User: The target is a DUF4376 domain-containing protein from Pseudomonadaceae.

Target sequence: MIYFHASTRGFHLSPVPDSKPISKEEHLALLEGQSNGQMIGSTEDGLPLLVSPSQPTQQERLQALHQQKVDLLNRSCEASITGGFWSDALGERYQYSSQLDDQLNLTGAILAGVDTPYPCRDEAGDKAFRAHSIAQIRQVGDDFTAFKTQLLQKANQLKQQLDQALVDVDLAKLERVTWESAL

Starting minibinder: SAKLKLIIWEVMEELAKELGLEDVAIIYEPGDTVIVTFTFNGKDYKLLFFSYKILLVDEKGNITSYEPDMKKFEDNFEALFNYLKKIIEKLQ

No binder here has been made or tested; all structures and binding effects are predictions.

The first edit is Phe50→Trp, at a binder loop residue resting against the target's Gln63 and Leu166. Would the predictions prefer this candidate to the starting design?

Expert: No, neither is predicted to bind better, so the starting design remains the incumbent. Tryptophan meets the same partners, and its larger ring apparently finds nothing more to grip.

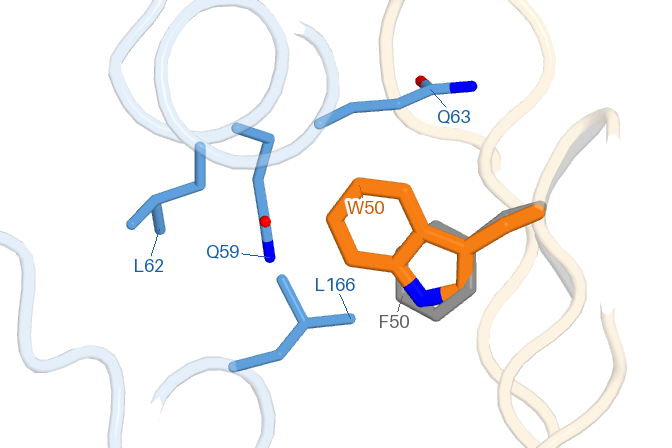
Phe50→Trp near target Gln63 and Leu166, with the old side chain gray, the new one orange and target residues blue. Here and below, any dashes link polar atoms that lie close in one sampled model; the text follows the consensus of the predictions, so the two can differ.

User: In the binder's first helix, Lys5 touches target Leu31 and hydrogen-bonds to Gln34, while Glu13 touches target Leu13. Binder Ile27 grazes target Thr8, Arg9 and Gly10. Is Lys5→Arg/Glu13→Lys/Ile27→Val likely to make the binder stickier?

Expert: No, predicted binding is unchanged. All three keep their partners, which may be why. The new Lys13 lies near the target's like-charged Lys24, but any cost cannot be separated from the other edits.

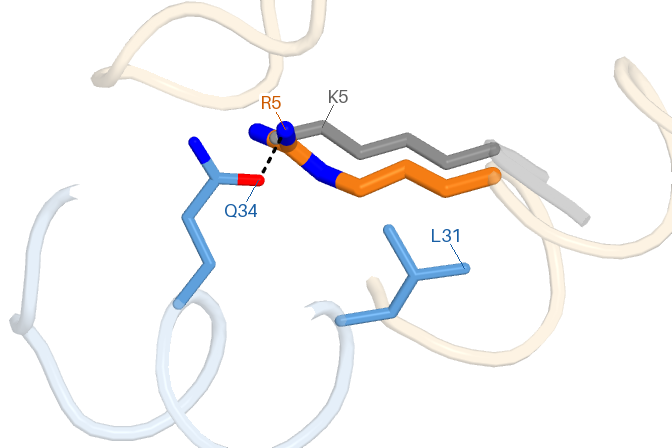
Lys5→Arg beside target Leu31 and Gln34.

User: Binder Ala2 contacts target Leu31 and Glu32, Leu6 skims target His27, Leu28 and Leu31, and strand residue Leu55 meets target Asp163. Is Ala2→Leu/Leu6→Ile/Leu55→Phe modelled as a stronger or weaker binder?

Expert: Neither; it is modelled as equivalent. Ile6 settles against target Leu28, and Phe55 also reaches target Leu166 and Val167. Contacts lost elsewhere, with target His12 and Gln63, may offset that hydrophobic gain.

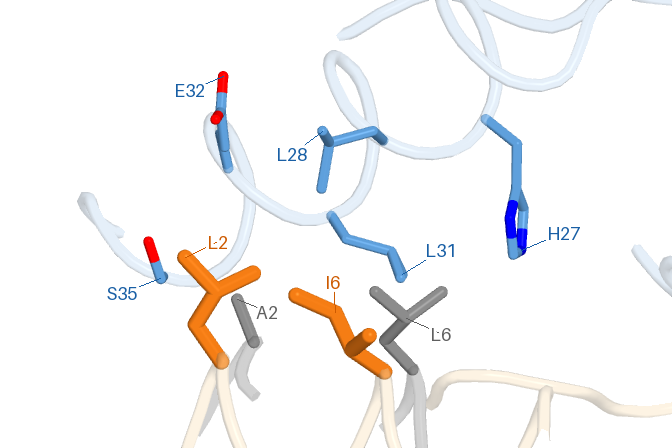
Ala2→Leu/Leu6→Ile with target Leu28, Leu31 and Glu32.

User: Tell me whether Leu6→Trp, at that lightly engaged helix position, leaves predicted binding better or worse.

Expert: Neither; it looks about equal in the predictions. Tryptophan lies against target Leu28 and Leu31, suggesting that covering more of this helix brings little.

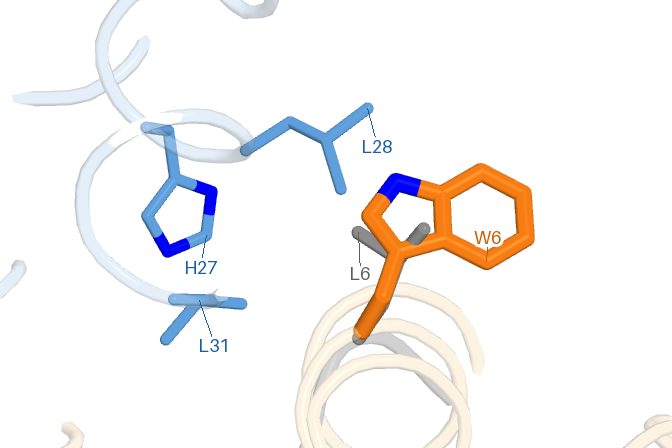
Leu6→Trp beside target His27, Leu28 and Leu31.

User: Binder Ile27 grazes target Thr8 through Gly10. In the binder's loops, Gly31 makes a backbone hydrogen bond to target Gln63, which Ser51 only brushes. What affinity change is expected for Ile27→Val/Gly31→Pro/Ser51→Lys?

Expert: None to speak of is expected. Val27 stays marginal, Pro31 trades the hydrogen bond for contact with target Glu60, and Lys51 finds no lasting partner. Gains and losses plausibly cancel.

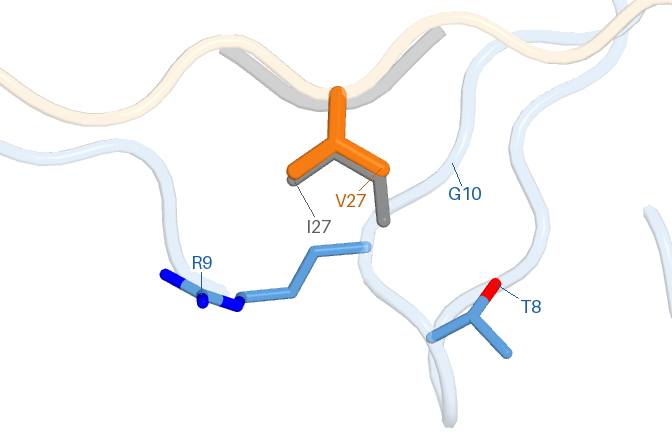
Ile27→Val near target Thr8, Arg9 and Gly10.

User: Binder Val24 touches target Leu13, as Met12 faintly does. Tyr28, on the binder's first strand, nestles among target Phe11, His27, Leu31 and Ile40, with a hydrogen bond to His27 and a backbone one to Gln34. Would the predictions prefer Met12→Lys/Val24→Met/Tyr28→Met?

Expert: No, the incumbent is predicted to bind far better. This candidate cannot be placed reliably on the target, so its contacts are unknown. Losing tyrosine's ring and hydroxyl is a plausible cause, although the other edits could contribute.

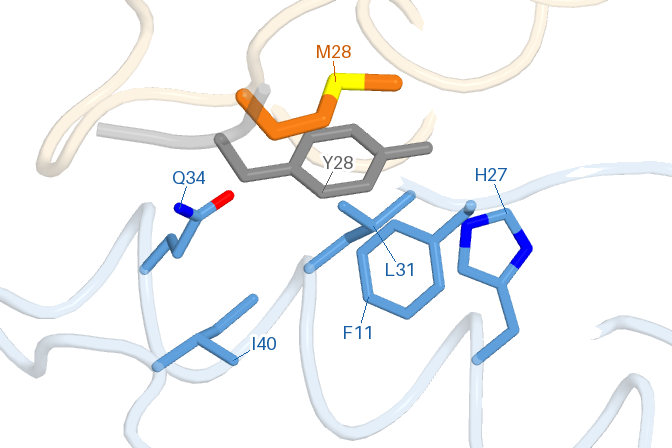
Tyr28→Met with target Phe11, His27, Leu31, Gln34 and Ile40.

User: Ser65, on the binder's fifth strand, hydrogen-bonds to target Asp163. Is Ser65→Arg likely to make the binder stickier?

Expert: Yes, it is predicted to be stickier and becomes the incumbent. Arginine forms a salt bridge with target Asp163 and a hydrogen bond to Asn156. Its positive charge and long reach probably suit this polar stretch of helix.

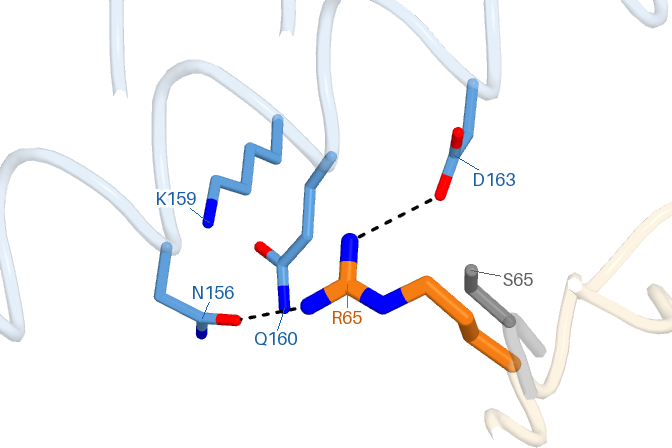
Ser65→Arg near target Asn156, Lys159 and Asp163.

User: Thr33, on the binder's second strand, hydrogen-bonds to target Gln63. Is Thr33→Asn modelled as stronger or weaker than the new incumbent?

Expert: It is modelled as stronger, and the edit is carried forward with Arg65. Asparagine keeps the hydrogen bond and also lies against target Gln63, suggesting a closer fit between the two amides.

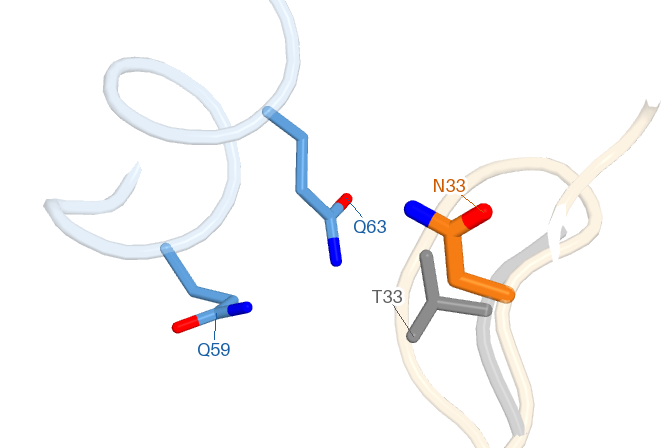
Thr33→Asn beside target Gln59 and Gln63.

User: Binder loop residue Tyr52 now hydrogen-bonds to target His66 and Gln67 and leans on the latter. Does Tyr52→Asn leave predicted binding better or worse?

Expert: Neither; predicted binding is about equal, and tyrosine stays. Asparagine keeps only the bond to target Gln67, and binder Lys53 loses its salt bridge to target Asp163. The contacts do not explain why these losses are tolerated.

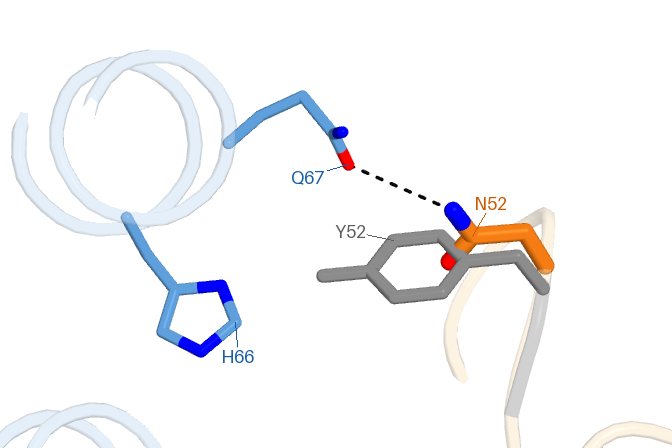
Tyr52→Asn with target His66 and Gln67.

User: Ala25, on the binder's first strand, touches target His12. What is the expected affinity change for Ala25→Met?

Expert: Essentially none is expected, so the incumbent stands. Methionine also reaches target Gly10, but that contact may be too shallow to matter.

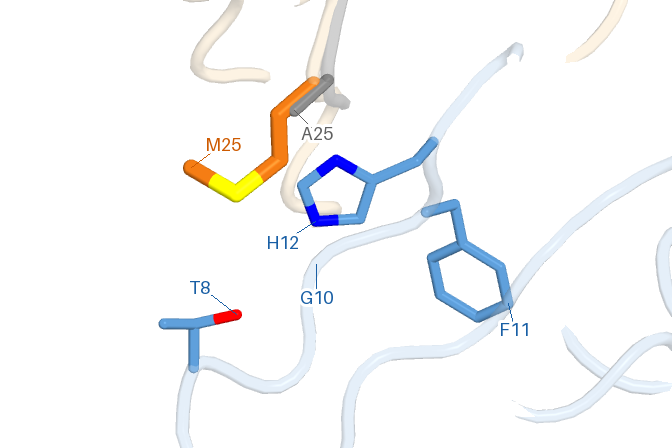
Ala25→Met near target Gly10, Phe11 and His12.

User: Binder loop residue Asp75 has no consistent contact with the target. Would the predictions prefer Asp75→Asn to the incumbent?

Expert: No, neither has a predicted advantage. Asparagine is equally unengaged, so the charge is probably too distant to count.

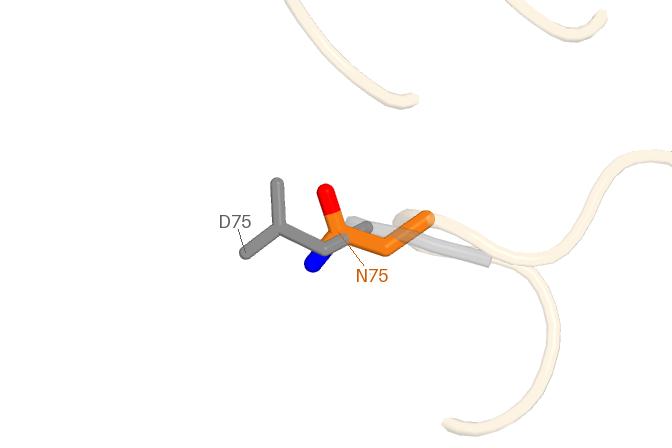
Asp75→Asn, with no target residue close enough to draw.

User: Is Tyr52→Phe, at the binder residue that hydrogen-bonds to target His66 and Gln67, likely to make it stickier?

Expert: No, computed binding is about the same. Without the hydroxyl, the hydrogen bonds disappear and the ring only brushes target Gln67. Together with the asparagine candidate, this suggests position 52 contributes little.

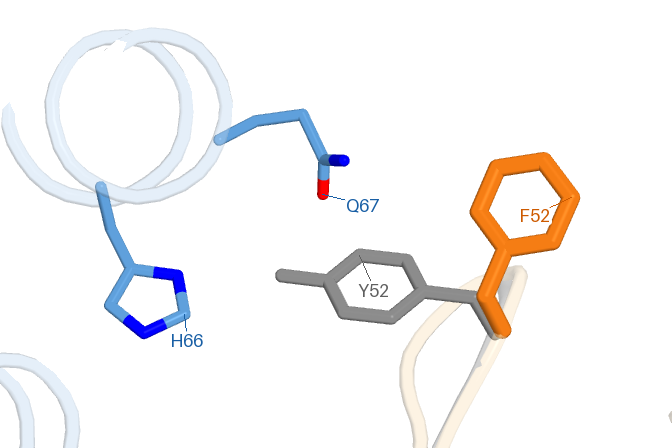
Tyr52→Phe beside target His66 and Gln67.

User: Binder Ala25 touches target His12, Ile26 pairs backbone to backbone with target Phe11, and Phe50 rests on target Leu166. Is Ala25→Met/Ile26→Val/Phe50→His modelled as stronger or weaker?

Expert: Stronger, by prediction, and it becomes the incumbent. Met25 adds target Gly10, Val26 keeps the backbone hydrogen bond, and His50 only skims target Leu166. Ala25→Met alone is neutral, so the gain presumably involves the other edits or the combination. The contacts do not reveal how.

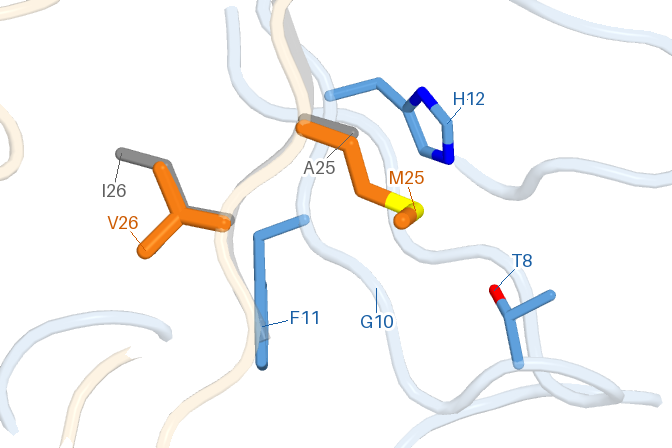
Ala25→Met/Ile26→Val with target Gly10, Phe11 and His12.

User: Binder Asn33 lies against target Gln63 and hydrogen-bonds to it. Tell me whether Asn33→Thr leaves predicted binding better or worse.

Expert: Predicted binding is worse, so asparagine stays. Threonine touches target Gln63 here without a hydrogen bond. In both comparisons, asparagine supplies close contact and a hydrogen bond together, which may explain its advantage.

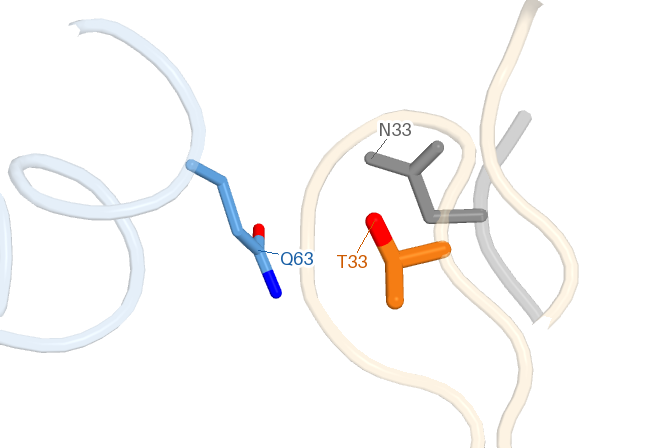
Asn33→Thr beside target Gln63.

User: Binder helix residue Trp9 sits among target Ile2, Phe11, His12, Leu13 and His27. Binder Pro30 touches target Glu60, while Lys53 hydrogen-bonds to target His66 and forms a salt bridge with Asp163. What affinity change is expected for Trp9→Thr/Pro30→Tyr/Lys53→Glu?

Expert: A large decrease is expected. Thr9 retains only target His27, Tyr30 still meets target Glu60, and Glu53 puts negative charge near target Asp163, although binder Glu67 gains a salt bridge to target Lys159. Lost hydrophobic burial and charge repulsion are both plausible causes, but neither is isolated.

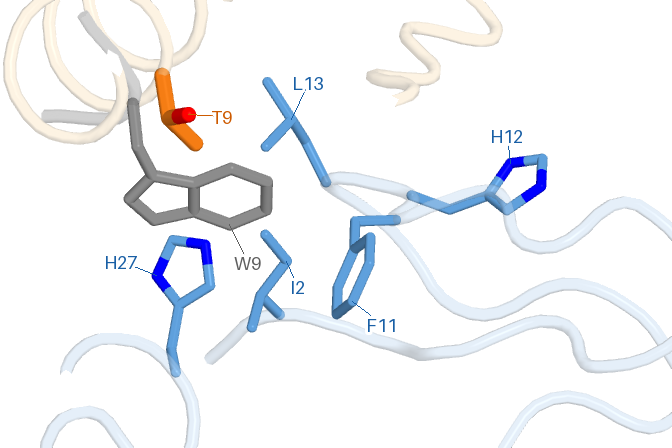
Trp9→Thr with target Ile2, Phe11, His12, Leu13 and His27.

User: Which design is best overall, and what does this target want from a binder?

Expert: The best carries Ala25→Met/Ile26→Val/Thr33→Asn/Phe50→His/Ser65→Arg and is predicted to bind far better than the starting design, with a confidently modelled interface.

Final sequence: SAKLKLIIWEVMEELAKELGLEDVMVIYEPGDNVIVTFTFNGKDYKLLFHSYKILLVDEKGNITRYEPDMKKFEDNFEALFNYLKKIIEKLQ

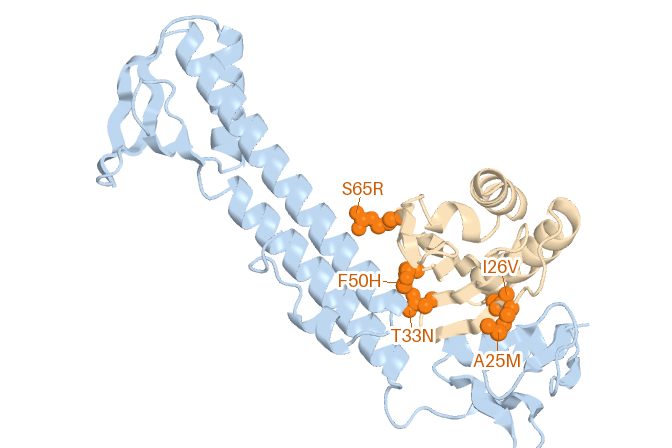
The final complex, with the target pale blue, the binder pale orange and side chains that differ from the start as orange spheres.

The predictions favor keeping large aromatics at binder positions 9 and 28, against the target patch around Phe11 and His27, beside the backbone pairing of binder residue 26 with target Phe11. On the target's polar helices, they favor binder Asn33 against Gln63 and binder Arg65 against Asn156 and Asp163, the gains best supported by single edits. Binder Met25, Val26 and His50 are favored as a set.

Extra bulk at binder positions 6 or 50 brings no predicted benefit, and position 52 tolerates both replacements tried. The predictions argue against threonine at binder position 33, removing the aromatics at 9 or 28, and replacing binder Lys53 with an acid near target Asp163, though the last two warnings rest on combined edits.